An arginine on one strand of the target sat at the heart of this binding site, with a glutamate from a neighboring helix on one side and a hydrophobic stretch ending in two prolines on the other. The target was an HxlR-type helix-turn-helix domain protein from Bacillota, and the binder was a nanobody. All the structures and outcomes here came from computation, and none was measured in an experiment.

Target sequence: MIEYKNKKYVCLLDLGFETIRGKWKSIIICHLYKGPKRFLELQRVTSGVSQKVLTEKLKELEEEEIVERIVYAEVPPRVEYKLSEKGRELGKAMKLIEEWSVKYYGNK

Starting nanobody: QVQLVETGGGLVQPGGSLRLSCTASGFIFSYLLPTWYRQAPGKQRELVAVIDGRDGSTNYTDSVRGRFTISRDNTKNMVYLQMNSLKPEDTAVYYCNVEDVDSWGQGTQVTVSS

Residues are numbered sequentially along each chain, with no antibody numbering scheme. That arginine, the target's R69, began by touching the binder's Y31 in CDR1 and D52 and R54 in CDR2. Each mutant was built on, and compared with, the best design so far, called the parent.

The first mutant combined Y31R and P34I in CDR1, which were predicted to worsen binding sharply. Y31 had nestled among the target's F39, T55, L58, K59, R69 and Y81, hydrogen bonding to E62 and, through its backbone, to R69. P34 had made no lasting contact. The mutant could not be placed reliably. An arginine beside the target's positive K59 and R69 may have been unwelcome, though replacing the proline could also have reshaped the loop.

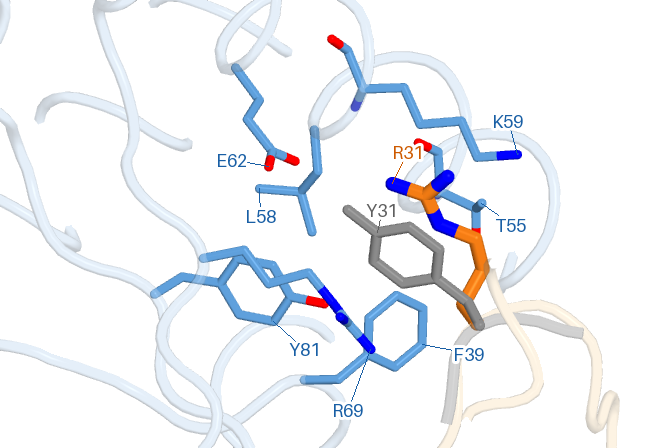
Y31R laid onto the parent's pose near the target's K59, E62 and R69, with the old side chain gray, the new one orange and target residues blue. Each close-up shows one of several predicted models, with close polar atoms joined by dashes; the discussion ignores those that don't recur across predictions.

Carrying Y31F alone, the binder formed a weaker predicted interaction than the parent. Phenylalanine kept the ring but lacked the hydroxyl, the likely donor to the target's E62. The pose was uncertain, but the result suggested that this pocket needed a polar tip as well as an aromatic ring.

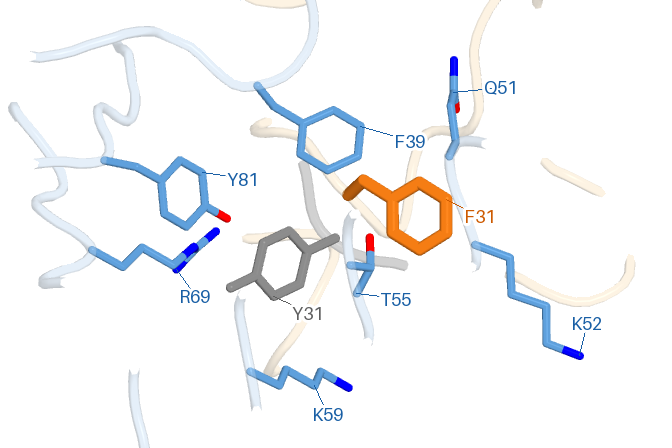
Y31F with the target's F39, T55, K59, R69 and Y81.

Predicted affinity after E99W, in CDR3, stood below the parent's. The glutamate had rested against the target's R78 and V79, just past the prolines. No trustworthy pose emerged with tryptophan, whose large, rigid ring system may have been too much for that space.

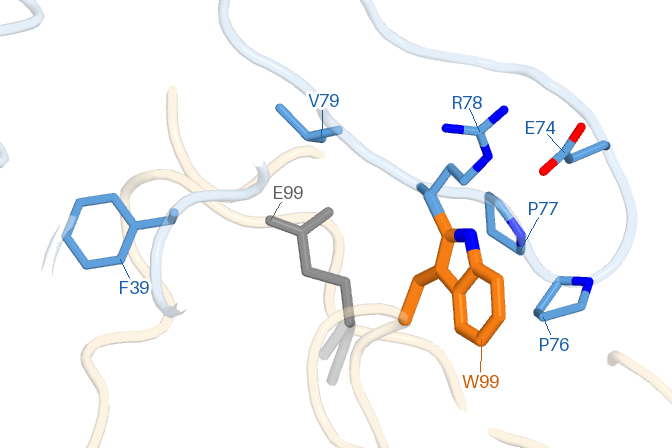
E99W beside the target's P76, P77, R78 and V79.

Against the target, the CDR2 mutant R54E performed worse than the parent in the predictions. R54 had formed a salt bridge with the target's E62 while lying against R69, a like charge. Reversing the charge might have suited R69, but it would also set one acid against another at E62. That was a plausible cause, although the mutant's placement stayed unresolved.

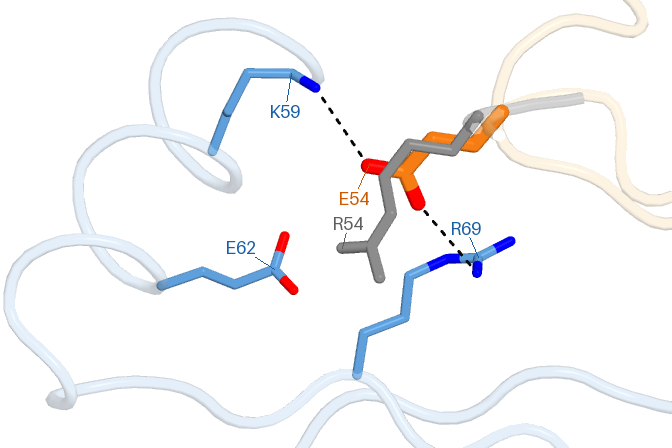
R54E with the target's K59, E62 and R69.

Next came a binder carrying Y31H and L33F in CDR1, which was predicted to underperform the parent. Histidine offered a shorter ring that might not reach the target's E62. Phenylalanine added bulk where L33 had fitted against the target's V71, P77, R78 and V79. With two swaps and no dependable pose, neither could be singled out.

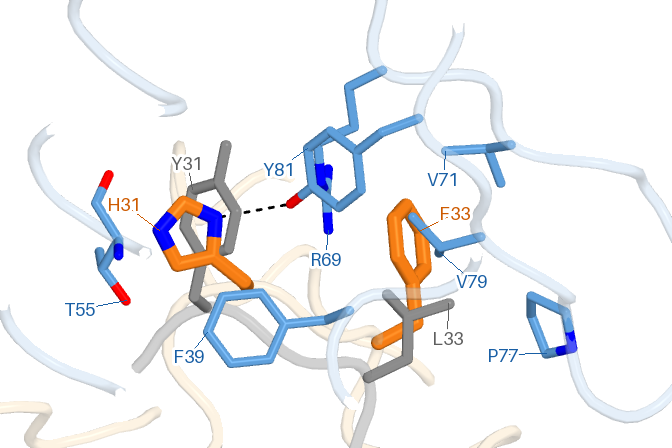
Y31H and L33F with the target's R69, V71, P77, V79 and Y81.

Take E99I, in CDR3. It helped predicted binding, and this mutant became the parent. Where glutamate had met the target's R78 and V79, isoleucine lay against P77, and a compact hydrophobic side chain probably suited the nonpolar proline ring. The binder's I28, L32 and L47 also picked up the target's E56, T55 and P76, respectively. The gain came even though the binder's G26 and I28 lost backbone hydrogen bonds to the target's Q51, and Y31 left F39.

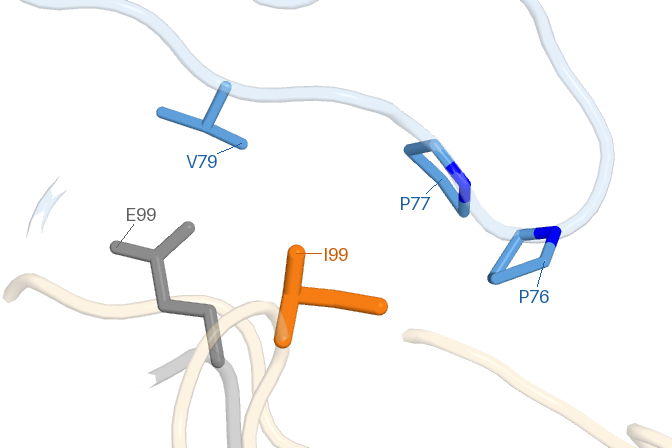
E99I near the target's P76, P77 and V79, with the old binder laid onto the new pose.

Consider G26Y in CDR1 with D52S in CDR2, which together worsened predicted binding. G26 had shared a backbone hydrogen bond with the target's K52, whereas tyrosine leaned against that residue. Serine gave up D52's salt bridge to the target's R69 and found no stable partner. The binder's D100 switched its own salt bridge from the target's R38 to R69, but the rearrangement apparently fell short of making up the losses.

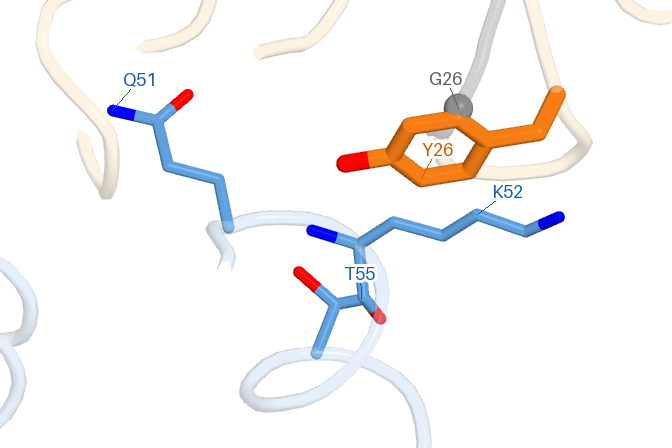
G26Y near the target's Q51, K52 and T55, with the old binder laid onto the new pose.

With L33F in CDR1 and R54I in CDR2, the modelled interaction was weaker than the parent's. Phenylalanine kept the target's V71 and V79 but traded P77 for R69. Isoleucine still touched R69, yet could not form R54's salt bridge to E62. Relieving the like-charge pairing therefore seemed insufficient to offset leaving the proline, losing the bridge, or both.

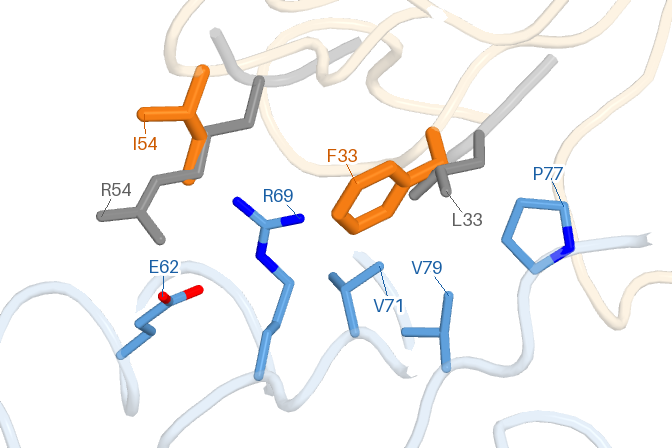
L33F and R54I with the target's E62, R69, V71, P77 and V79.

Computed affinity after G26R in CDR1 and D100Y in CDR3 fell far below the parent's. The first swap brought a positive charge toward the target's K52, and the second removed the acid that had paired with the target's R38. Both changes looked electrostatically unfavorable, but there was no credible pose to check that reading against.

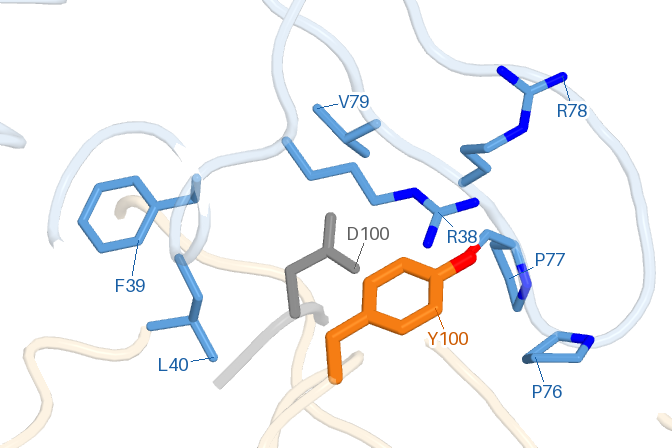
D100Y with the target's R38, F39, L40 and V79.

The CDR1 mutant Y31W performed far worse than the parent in the predictions. Tryptophan kept the backbone hydrogen bond to the target's R69, but lost the one to E62 and the packing against T55, L58 and Y81. It lay along K59, E62 and E63 instead, while the binder's L32 came off the target's F39. The larger ring apparently could not settle into tyrosine's pocket.

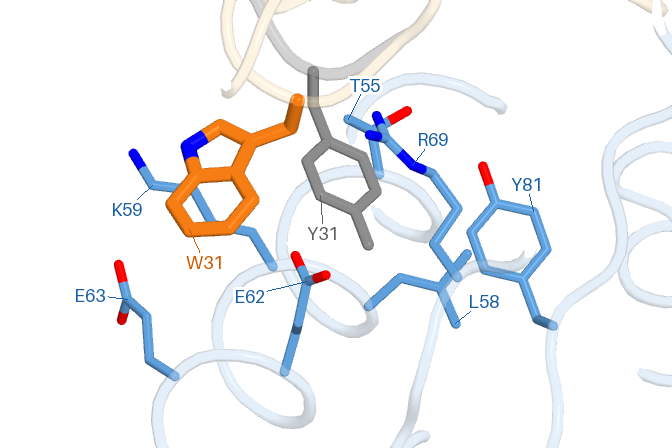
Y31W with the target's T55, L58, K59, E62, E63, R69 and Y81.

A binder carrying only D52Y, in CDR2, underperformed the parent in modelled binding. The salt bridge to the target's R69 gave way to packing against V71, and the binder's Y31 stopped packing against the target's E62. Since the swap came alone, it made a clearer case that position 52 benefited from an acid facing the arginine.

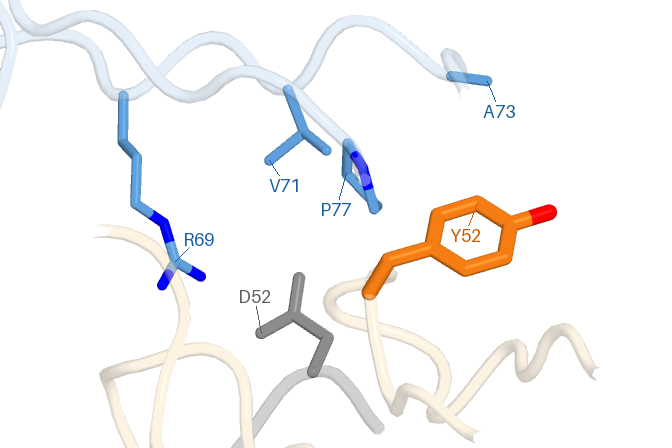
D52Y beside the target's R69, V71, A73 and P77.

Then there was I28L in CDR1 with D102S in CDR3. The pair hurt predicted binding. I28 had rested on the target's K52, T55 and E56, and D102 had only grazed L40; neither replacement held a contact. Position 28 had more to lose, so the change in branching may have mattered, though the swaps were not separated.

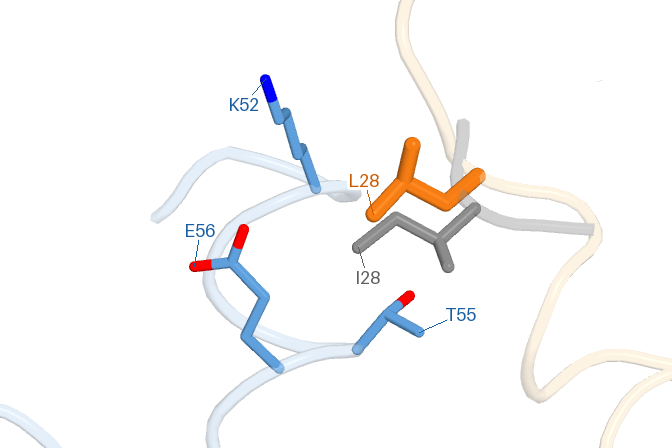
I28L with the target's K52, T55 and E56.

Consider L32M in CDR1 with V50A in CDR2, a combination that greatly worsened predicted binding. Methionine touched the target's F39 and T55 just as leucine had, but alanine scarcely reached P77, which valine had covered. The binder's D100 moved from the target's R38 to R69 and Y81, V101 gained F39, and I28 lost E56. Thinner cover over the proline may have contributed, but the contacts did not fully explain so large a drop.

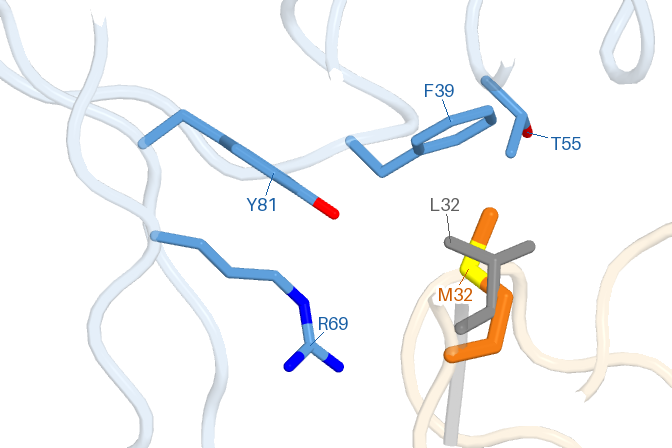
L32M with the target's F39, T55, R69 and Y81.

Carrying G26M and F27S in CDR1, the binder formed a stronger predicted interaction, and both swaps passed into the new parent. Methionine lay against the target's Q51 and K52 in place of glycine's backbone bond to K52. Serine only brushed K52, where phenylalanine had rested on Q51. The binder's Q1 and V2 now hydrogen bonded to the target's Q51, and I99 reached P76. Meanwhile, the binder's I28 lost E56, L33 lost V71 and D100 lost its bridge to R38. Shrinking position 27 may have made room for the methionine and the N-terminus, but the credit belonged to the pair.

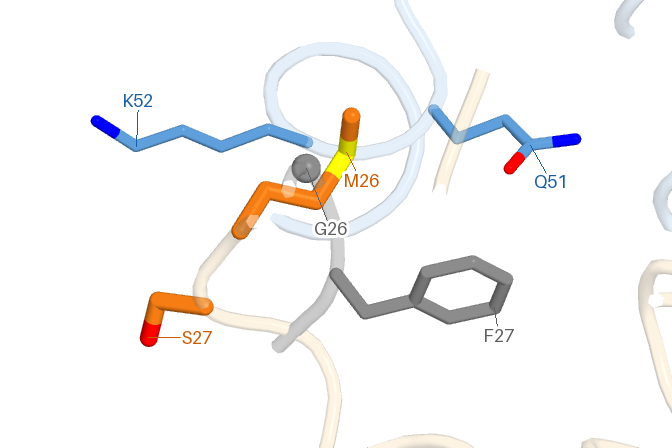
G26M and F27S beside the target's Q51 and K52.

Expected affinity after M26Y in CDR1 and R54N in CDR2 stood below the parent's. Tyrosine kept the target's Q51 and K52 and added a hydrogen bond to Q51. Asparagine reduced the salt bridge with E62 to a hydrogen bond and left R69. The binder's S30 and Y31 gained hydrogen bonds too, but L47 and I99 both lost the target's P76. Extra hydrogen bonds seemed a poor exchange for a charge pair and proline packing.

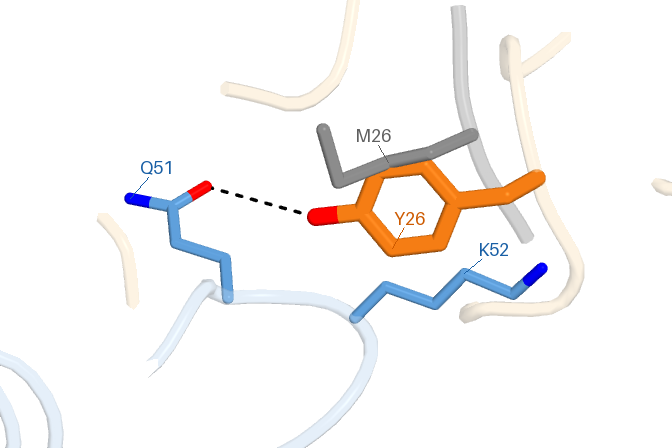
M26Y beside the target's Q51 and K52.

The mutant with V50I in CDR2 and D100G in CDR3 performed about on par with the parent in the predictions, and was not carried forward. Isoleucine kept valine's contact with the target's P77, while glycine only skimmed F39, where aspartate had packed, and L40. Other contacts shuffled: the binder's L33 traded the target's P77 and V79 for V71, and I99 picked up V79. In this pairing, at least, the acid at position 100 looked dispensable.

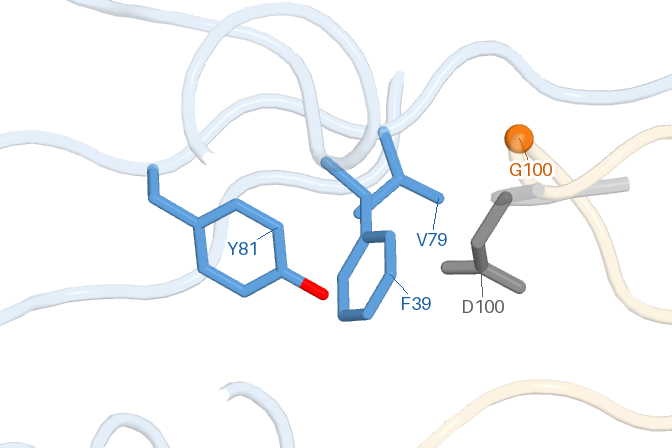
D100G with the target's F39, V79 and Y81.

A binder carrying Y31V in CDR1 and D100K in CDR3 was predicted to fall far short of the parent. Valine had neither the ring to fill Y31's pocket nor a hydroxyl for the target's E62. Lysine replaced a residue touching the target's F39, close to the positive R38. No convincing pose was found, and the earlier single swaps made the missing tyrosine the likelier cause.

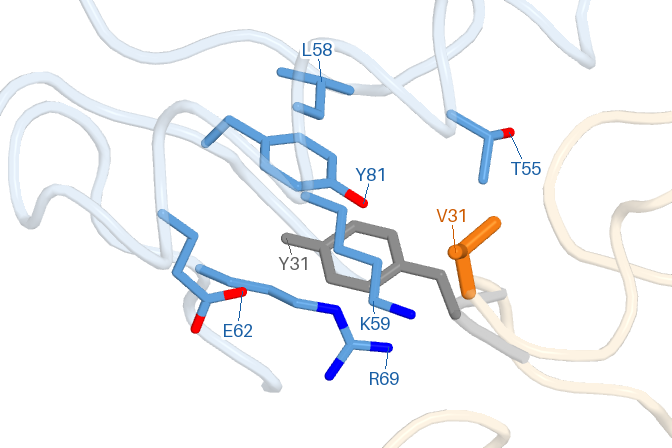
Y31V laid onto the parent's pose among the target's T55, L58, K59, E62, R69 and Y81.

Take I28N, in CDR1. It hurt predicted binding badly. By now isoleucine made only glancing contact with the target's Q51, K52 and T55, and asparagine actually gained a hydrogen bond to K59. Farther away, however, the binder's R54, I99 and D100 lost packing against the target's E62, P76 and F39, respectively. The local contacts did not explain the drop; perhaps isoleucine had helped hold the loop in shape.

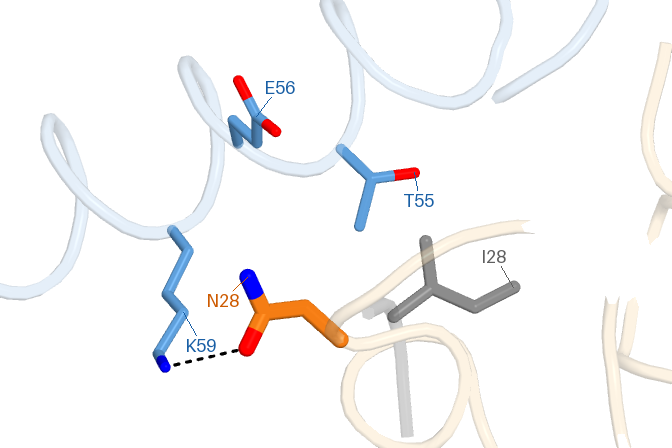
I28N near the target's T55, E56 and K59, with the old binder laid onto the new pose.

Consider I99T with D100F in CDR3, which together made predicted binding much worse. Threonine put a smaller, more polar side chain where isoleucine had covered the target's P76 and P77, and phenylalanine added bulk beside F39. Either could have unsettled the loop, and the pose was too uncertain to say which.

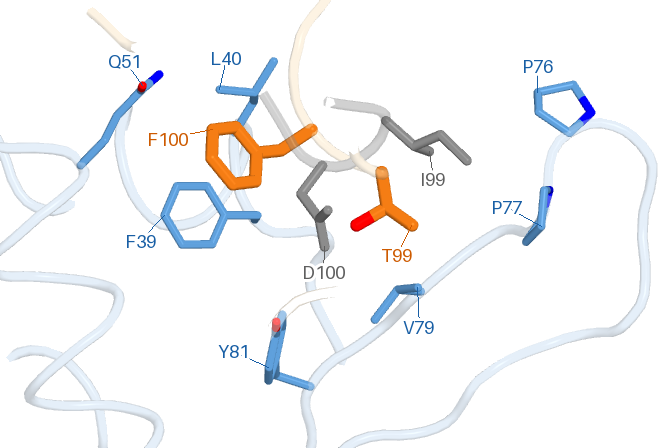
I99T and D100F with the target's F39, L40, P76, P77 and V79.

The best design overall carried G26M, F27S and E99I. It was predicted to bind far better than the starting nanobody, with moderate confidence in the modelled interface.

Final nanobody: QVQLVETGGGLVQPGGSLRLSCTASMSIFSYLLPTWYRQAPGKQRELVAVIDGRDGSTNYTDSVRGRFTISRDNTKNMVYLQMNSLKPEDTAVYYCNVIDVDSWGQGTQVTVSS

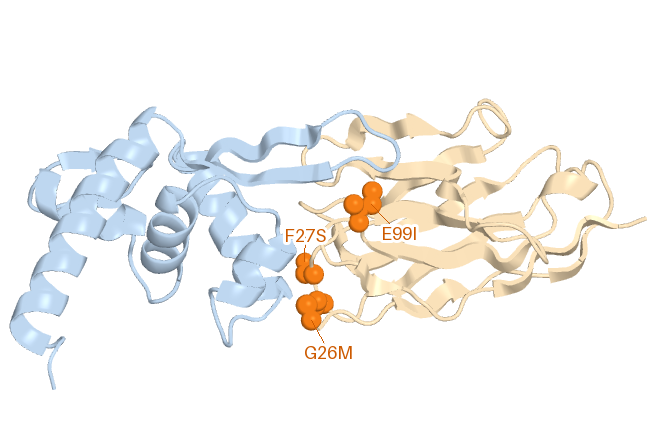
The whole final complex, with the target pale blue, the binder pale orange and the side chains that differ from the start as orange spheres.

Above all, the predictions favored tyrosine at binder position 31, filling the pocket of the target's T55, L58, K59, R69 and Y81 and hydrogen bonding to E62. Beside it, they favored complementary charges: the binder's D52 for the target's R69, and R54 for E62. The target's P76, P77 and V79 suited medium-sized aliphatic side chains, supplied by the binder's L33, L47, V50 and I99, while its F39 was covered by L32, D100 and V101. At the target's Q51 and K52, the favored combination was methionine at binder position 26 and serine at 27, with isoleucine retained at 28.

The predictions argued against replacing the binder's Y31, even with another aromatic, against giving up the D52 or R54 salt bridge, and against tryptophan at 99 or asparagine at 28. Phenylalanine at 33, alanine at 50 and large residues at 100 also called for caution, though they appeared only in double mutants. A new hydrogen bond was no guarantee of better predicted binding when packing elsewhere was lost.